# A helical minibinder for a helix-turn-helix regulator

A tyrosine stood out from one helix of the target, a helix-turn-helix transcriptional regulator from Bacillales, with glutamates on either side. The starting minibinder, 69 residues long, laid two helices across this site and a neighbouring hydrophobic patch. All structures and binding effects here came from computation, with nothing measured.

Target sequence: MAQAKKVVEQAETRLTSKELQDAEDAYCSIENALDIIGGKWSFLILRELYEGPQRFNELRRRLHGISPKSLTDALRHLEANGVVERRVFATVPVTVEYSVTNKGHAFHAVLKAMKKWGKEWA

Starting binder: SSSSSSSSSSASKKVLKAFKKVEKSFKKLLKKFAEAADGGGIDDFYDAIQQLKKELRKALKEIRKARAQ

Predicted complex (target, then binder):
Amino acid sequence: MAQAKKVVEQAETRLTSKELQDAEDAYCSIENALDIIGGKWSFLILRELYEGPQRFNELRRRLHGISPKSLTDALRHLEANGVVERRVFATVPVTVEYSVTNKGHAFHAVLKAMKKWGKEWA
Amino acid sequence: SSSSSSSSSSASKKVLKAFKKVEKSFKKLLKKFAEAADGGGIDDFYDAIQQLKKELRKALKEIRKARAQ
């Protein structure tokens, strides 16, 4: 009993250098993805923008209770992560629109898969 | 094994323990995401994201310690 337990314990606790490298790469990638939607409003803003490009005040009206500062900070965060882009049009007055990038649309596929899984198996 | 070190084996145990905590936090996140996606409360989803990030950071710390041997 004690000898068999020690042998199993040794086999169970050994990780190779490759296994450690692969785990680090995977967990870094997962953490980076979570940073995209890690802000309070980030997921809700993306959900609205997946419906199409929107102006700042359109987003504010759809996101009940968001302050202008919180919306600005969240949009800058999403822009910095490359999932939202800001476009400025030379109209009178100037028009600013926010839309989802190609990276943002790739991320949408992940969110759709998560929703489908939850619907079918939850 | 003559090439094995007790320091390496101990570090592997800590990494495996951290993997289990990450798995548990990920399952919780998936449950909370379904609620948020259906228009439910977002605060629980946000909390689950922060919890999983916390467990990922702990696991990365243990992985890096194990690799530094």

Each design added mutations to the parent sequence, meaning the best binder up to that point. Mutated residues always belong to the binder, and the residues they touch belong to the target.

## The helix pair and its contacts

The first design combined Phe45→Trp, Ile63→Lys, Arg64→Lys and Arg67→His. Phe45 had touched the target's Phe43, Ile63 had lain against Leu20, Ala23, Glu24 and Tyr27, and both arginines had paired with Glu24. The computed verdict was a large loss in affinity. No reliable pose emerged, but a charge in the largely nonpolar seat of Ile63 was a plausible cause.

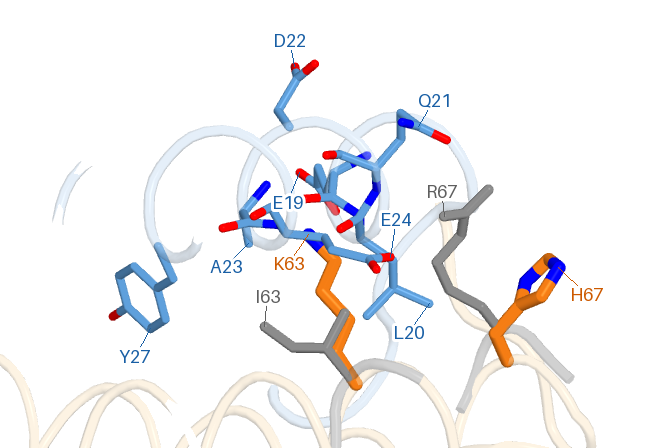
Ile63→Lys and Arg67→His overlaid on the parent's pose near target Leu20, Glu24 and Tyr27, with old side chains gray, new ones orange and target residues blue. These views use one predicted model apiece and draw its polar contacts as dashes; only those that persist from model to model count as bonds in the text.

Next came Phe33→Leu, Ile49→Arg, Leu60→Glu and Arg67→Lys. Phe33 had covered the target's Phe43, Leu111, Met114 and Lys115, while Ile49 touched Ile37, Leu60 touched Glu24, Tyr27 and Cys28, and Arg67 reached Leu20, Gln21 and Glu24. Modelled recognition of the target was poorer than in the parent sequence. Leu33 covered less surface, and although Arg49 paired with Asp35, Glu60 sat near the target's Glu31, where like charges probably repelled.

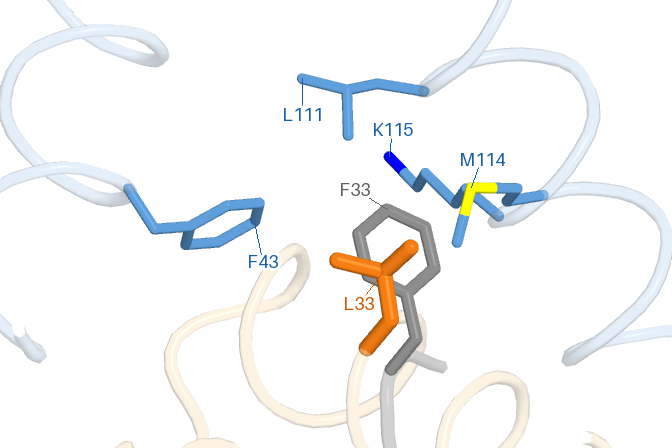
Phe33→Leu beside target Phe43, Leu111, Met114 and Lys115.

Ser5→Glu, Phe33→Thr and Ile42→Glu altered a loop residue without steady contacts, the same phenylalanine, and a contact with target Leu44. According to the prediction, the binder held the target about as well as before, and the parent was retained. Thr33 kept only Met114 and Lys115, but a salt bridge from Glu42 to the target's Arg47 may have compensated.

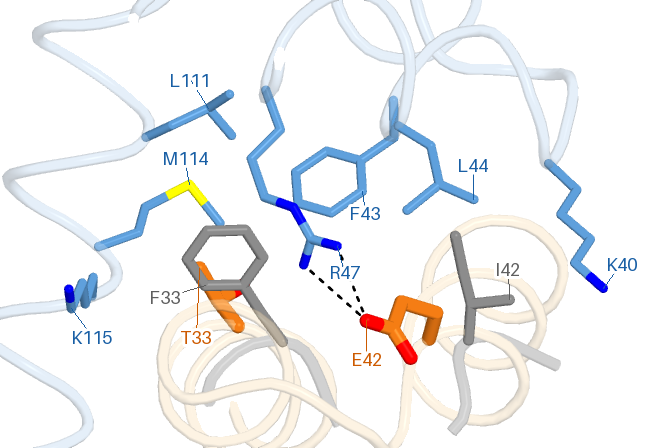
Phe33→Thr and Ile42→Glu near target Leu44, Arg47, Met114 and Lys115.

Phe33→Val, Ile49→Tyr and Ile63→Lys replaced the side chains resting on the target's Phe43 patch, Ile37 and the Leu20–Tyr27 surface, respectively. Swapped into the parent sequence, they severely impaired predicted binding and left no dependable pose. Lys63, shared with the first design, was again a suspect, though it was never tested alone.

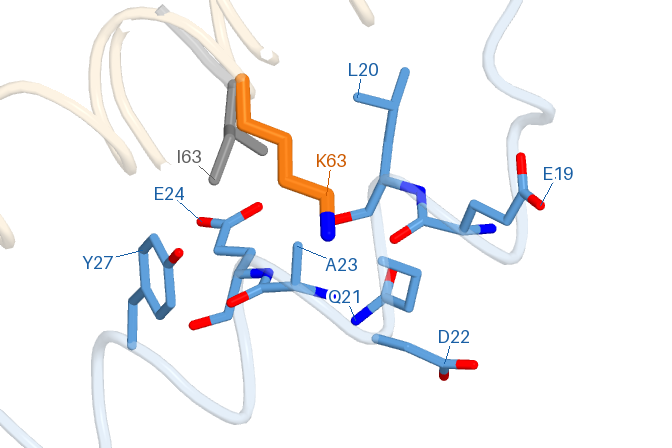
Ile63→Lys overlaid on the parent's pose beside target Leu20, Ala23, Glu24 and Tyr27.

Another design carried Ser9→Thr, Ala37→Gly and Gln50→Met. Ser9 had grazed the target's Thr13, Ala37 had touched Lys115, and Gln50 had hydrogen-bonded to the Gly38 backbone. The calculation indicated no real difference in affinity, so the parent stayed. All three replacements made only glancing contacts, suggesting that the original interactions were modest or easily offset.

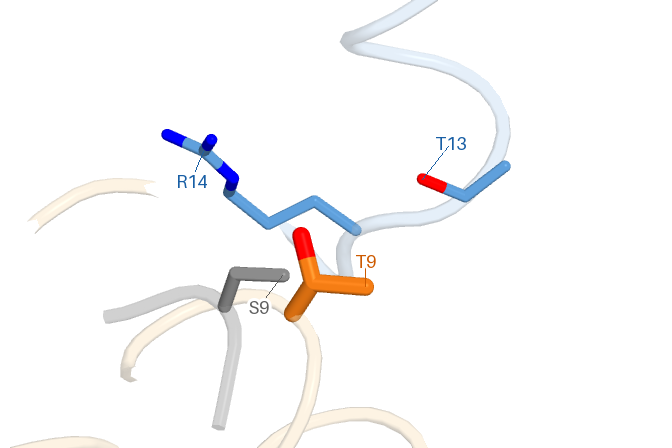
Ser9→Thr beside target Thr13 and Arg14.

## Around the target's Tyr27 and Leu34

Val22→Met, Tyr46→Trp and Leu60→Asn changed two residues touching the target's Tyr27 and, at position 46, one lying over the Gly38–Lys40 loop. Predicted recognition was far poorer than in the parent sequence. Without a trustworthy pose the cause remained open: either larger side chain might have crowded the interface, or the short, polar Asn60 might have left Tyr27 poorly covered.

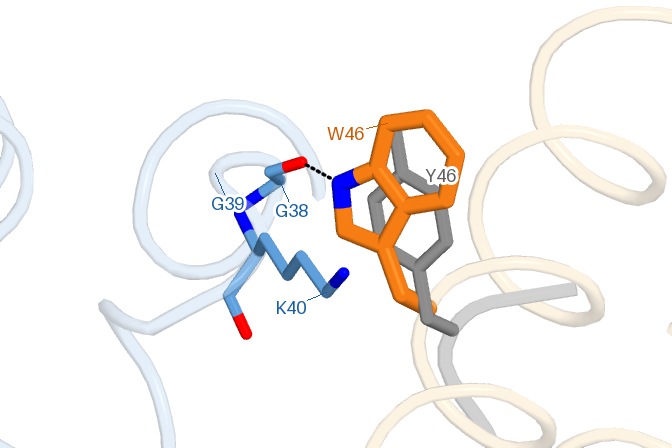
Tyr46→Trp at target Gly38, Gly39 and Lys40.

Asp43→Tyr, Leu56→Val and Ala59→Phe followed. Asp43 had only brushed the target's Lys40, Leu56 had spanned Tyr27, Ile30 and Glu31, and Ala59 had touched Tyr27. In the model, this binder was worse at holding the target. Val56 reached only Tyr27, and Phe59 touched the same ring while the binder's Val22 and Ile63 lost it. The added bulk may have displaced its neighbours.

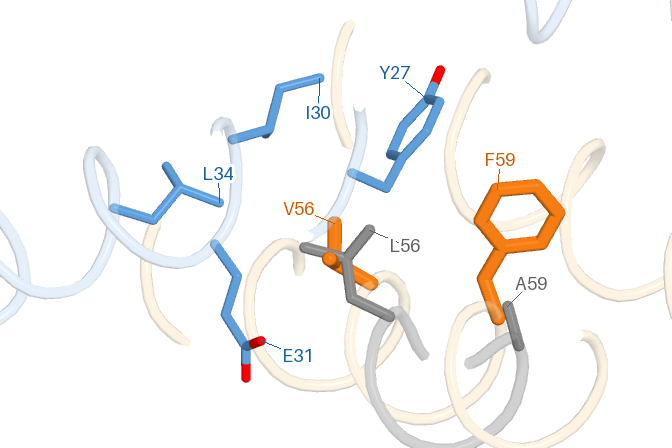
Leu56→Val and Ala59→Phe near target Tyr27, Ile30 and Glu31.

Gly39→Pro, Ile49→Trp, Leu56→Phe and Arg57→His involved a loop residue without steady contacts, the contacts with target Ile37 and Tyr27, and a salt bridge to Glu31. Together they left computed binding essentially unaltered and were not kept. Trp49 reached Phe107 and Leu111, and Phe56 reached Leu34, but His57 offered Glu31 only a hydrogen bond. Extra packing perhaps balanced the lost charge pair.

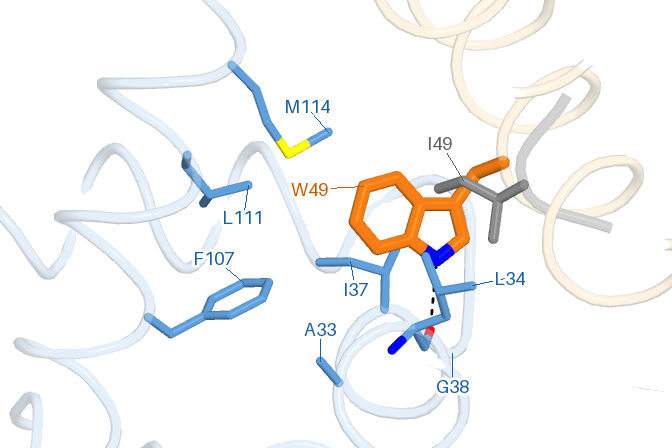
Ile49→Trp among target Leu34, Ile37, Phe107 and Leu111.

The next design joined Phe19→Met, Ile49→Val and Leu60→Arg. Phe19 had touched the target's Ala23 and Tyr27, Ile49 had touched Ile37, and Leu60 had lain across Glu24, Tyr27 and Cys28. The prediction was a gain in affinity, and this became the parent sequence. Met19 kept Tyr27 and Val49 settled on Leu34. Arg60 preserved the leucine's packing while forming salt bridges to Glu24 and Glu31. Arginine's hydrocarbon stem and charged tip suited this surface and offered the likeliest explanation, although the mutations were not separated.

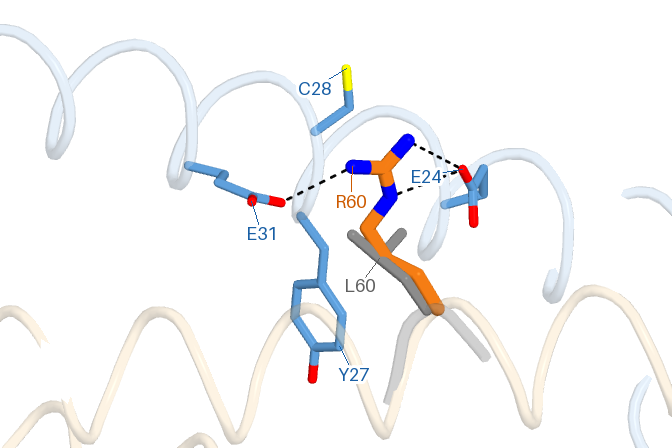
Leu60→Arg among target Glu24, Tyr27, Cys28 and Glu31.

## The amino-terminal contacts and the central helices

Ser12→Asp, Lys27→Arg and Leu56→Phe were applied to this new parent. Ser12 had hydrogen-bonded to the backbone of the target's Thr13 and Leu15, Lys27 had touched Trp117, and Leu56 still spanned Tyr27, Ile30 and Glu31. Modelled recognition was far poorer. Asp12 lost the bond to Thr13, and Phe56 added Leu34 while the binder's Arg60 lost its bridge to Glu24. Since Phe56 had been tolerated earlier, the aspartate or the changed surroundings seemed more likely to be responsible.

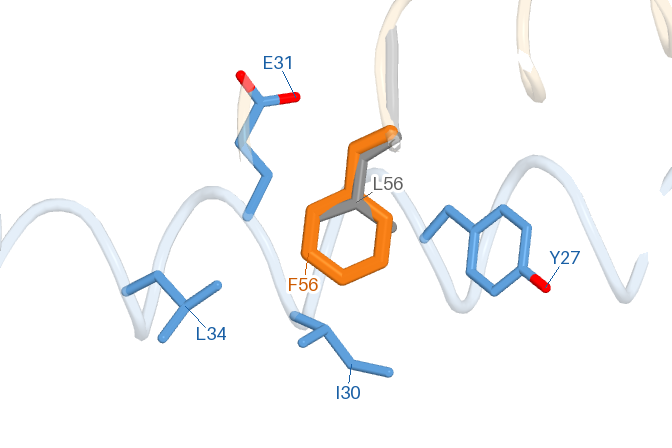
Leu56→Phe beside target Tyr27, Ile30, Glu31 and Leu34.

Leu16→Tyr, Leu30→Tyr, Ala37→Met and Arg60→Tyr came next. Leu16 had touched the target's Thr13 and Leu15, Leu30 had touched Met114 and Trp117, Ala37 had met Phe43, Arg47 and Lys115, and Arg60 had bridged the glutamates. According to the prediction, the binder became much worse at holding the target. Tyr30 and Met37 kept their packing, but Tyr16 had no steady partner and Tyr60 merely rested on Glu24. Losses at both sites probably contributed.

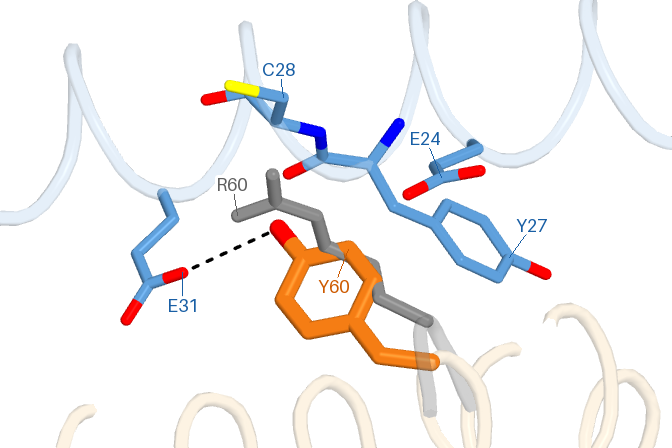
Arg60→Tyr near target Glu24, Tyr27, Cys28 and Glu31.

Ser12→Asp returned with Leu16→Gln, Ala34→Val and Leu52→Arg. The first two positions had held the target's Thr13–Leu15 stretch, Ala34 had faced Gly118 and Lys119, and Leu52 had touched Leu34. In the parent sequence, these mutations sharply impaired computed binding. Gln16 bonded to the Thr13 backbone, but Asp12 lost its hydrogen bonds, Val34 kept only Gly118, and Arg52 placed a charge against Leu34. Aspartate, unlike serine, cannot ordinarily donate a side-chain hydrogen bond, which may have mattered in both Asp12 designs.

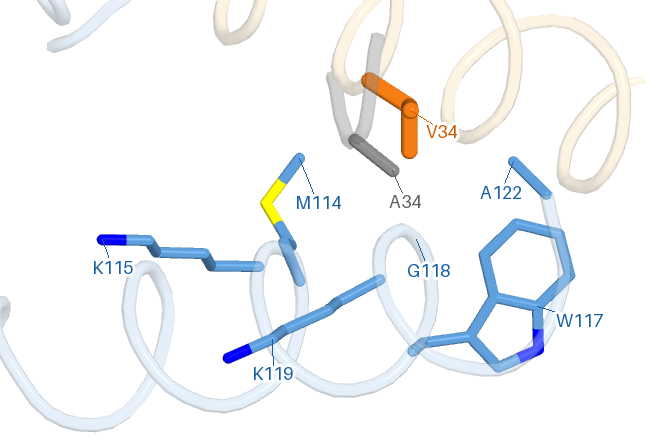
Ala34→Val near target Gly118 and Lys119.

Asp43→Phe, Leu56→Gln and Arg60→Ser replaced a residue now paired with the target's Lys40 and two that lay against Tyr27 and Glu31. The computed reading was a large loss in affinity, with no credible pose. Removing charged partners while making the cover over Tyr27 more polar could account for this.

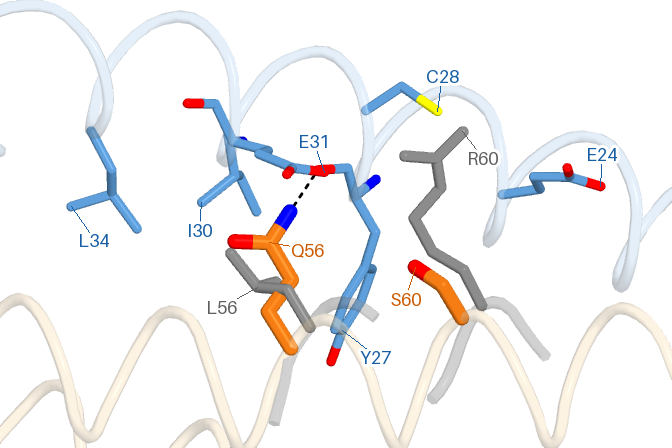
Leu56→Gln and Arg60→Ser near target Glu24, Tyr27, Ile30 and Glu31.

## The patch around the target's Phe43

Ser8→Tyr, Met19→Leu, Leu29→Arg and Phe45→Tyr were tested together. Ser8 had grazed the target's Arg14, Met19 had touched Tyr27, Leu29 had brushed Leu34 and Met114, and Phe45 had rested on Ile37. Predicted recognition fell far below that of the parent sequence. Tyr8 and Leu19 found packing partners and Tyr45 bonded to the Ile37 backbone, whereas Arg29 made no steady contact and the binder's Ile63 lost Tyr27. These changes did not clearly explain so large a drop.

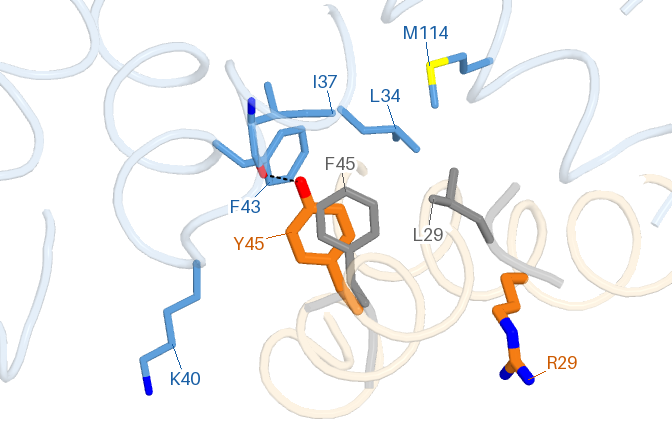
Phe45→Tyr and Leu29→Arg near target Leu34, Ile37, Phe43 and Met114.

Phe33→Glu, Ala36→Gly, Phe45→Pro and Val49→Ile followed. Phe33 had covered the target's Phe43, Leu111, Met114 and Lys115, Ala36 had grazed Phe43 and Arg47, and positions 45 and 49 had touched Ile37 and Leu34. The model made this binder worse at holding the target. Ile49 broadened its contacts, but Glu33 kept only Phe43 and Gly36 lost touch. A carboxylate probably suited the hydrophobic patch poorly, and glycine and proline may have weakened the helices.

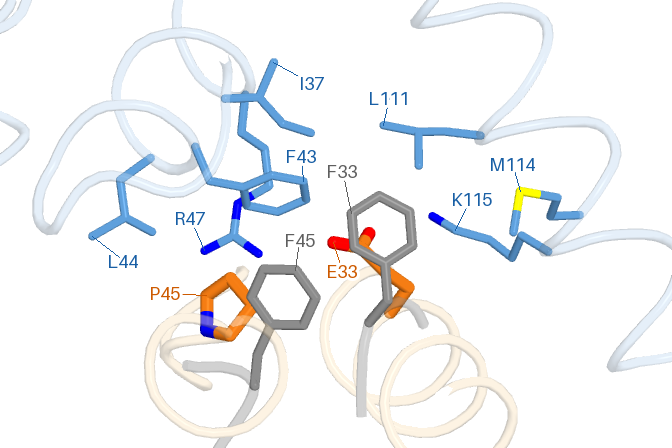
Phe33→Glu and Phe45→Pro near target Ile37, Phe43, Leu111 and Met114.

Another design combined Ser8→Leu, Phe33→Thr, Ala37→Phe and Arg67→Lys. Ser8 had lightly met the target's Arg14, Phe33 and Ala37 had shared Phe43 and Lys115, and Arg67 had contacted Leu20 and Gln21. Swapped into the parent sequence, the set boosted predicted binding and was carried forward. Phe37 covered Phe43, Leu111 and Lys115, while Thr33 kept Met114 and Lys115: the aromatic ring had effectively moved one helical turn. Lys67 preserved the arginine's contacts. Leu8 touched Thr13, and the binder's Ser7 and Ser9 formed backbone hydrogen bonds with that residue. Either the relocated ring or the newly anchored tail could have supplied the gain.

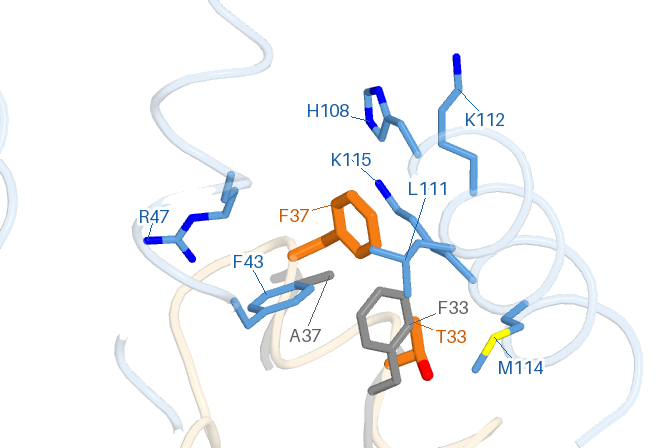
Ala37→Phe and Phe33→Thr beside target Phe43, Leu111, Met114 and Lys115.

## Both ends of the interface

In the updated parent, Phe37→His, Asp38→Glu and Val49→Ala altered the ring on the target's Phe43 patch, a faint contact with Arg47 and Lys115, and packing on Leu34 and Ile37. The calculation pointed to a loss in affinity. His37 kept the same neighbours and Glu38 paired with Lys119, but Ala49 scarcely reached Leu34. A more polar ring and a shorter side chain probably buried less hydrophobic surface.

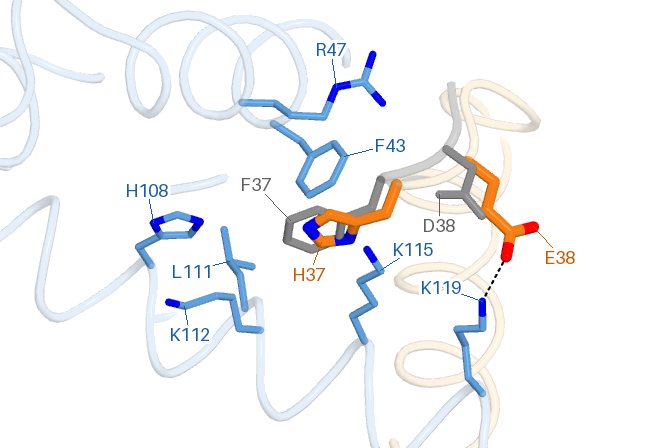
Phe37→His and Asp38→Glu near target Phe43, Leu111, Lys115 and Lys119.

Leu8→Val, Asp38→Asn, Arg60→Ala and Arg64→His changed the contact with target Thr13, the faint one with Arg47 and Lys115, and two arginines paired with Glu24. Modelled recognition was poorer than in the parent sequence. Val8 lost Thr13, and the tail's backbone bonds disappeared. Ala60 only grazed Glu24 and His64 had no steady partner. The binder's Lys67 took up Glu24, but apparently could not offset these losses.

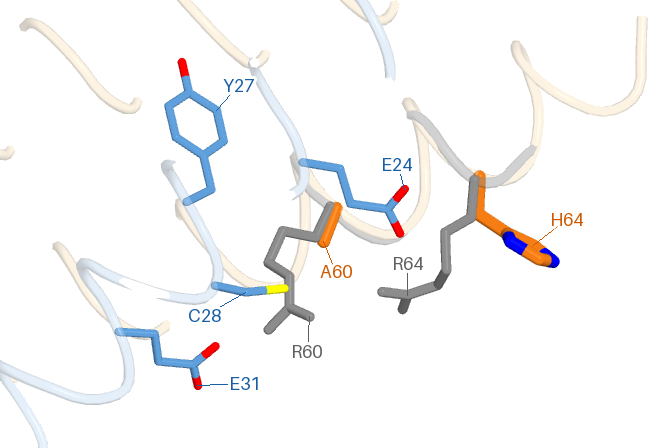
Arg60→Ala and Arg64→His near target Glu24, Tyr27 and Glu31.

## What the target asked of a binder

The best design overall carried Ser8→Leu, Phe19→Met, Phe33→Thr, Ala37→Phe, Ile49→Val, Leu60→Arg and Arg67→Lys. It was predicted to bind better than the starting binder, with a confidently modelled interface.

Final binder: SSSSSSSLSSASKKVLKAMKKVEKSFKKLLKKTAEAFDGGGIDDFYDAVQQLKKELRKARKEIRKAKAQ

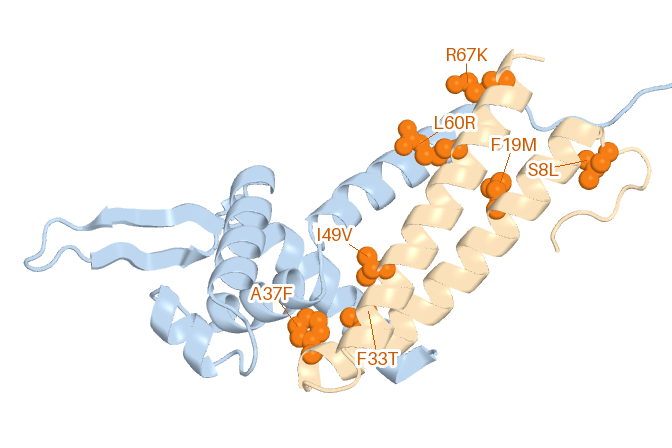
The final complex, with the target pale blue, the binder pale orange and side chains that differ from the start shown as orange spheres.

The predictions favored nonpolar cover around the target's Tyr27, supplied by binder Met19, Val22, Leu56, Ala59 and Ile63, with positive charge facing the flanking glutamates. Binder Arg60 served both purposes, supported by Arg57 at Glu31 and Arg64 at Glu24. Further along, they favored hydrophobic residues at binder positions 49 and 52 against the target's Leu34 and Ile37, and an aromatic ring over its Phe43 and Leu111, with Phe37 beside the smaller Thr33 in the best design. Binder Leu8 and Ser12, with backbone hydrogen bonds from the tail, held the target's Thr13–Leu15 stretch.

Because mutations always came in groups, the cautions were inferences too. The predictions disfavored designs with lysine at binder position 63, aspartate at 12, an acidic, small or uncharged polar residue at 60, valine or glutamine at 56, alanine at 49, or helix-weakening residues at the hydrophobic patch.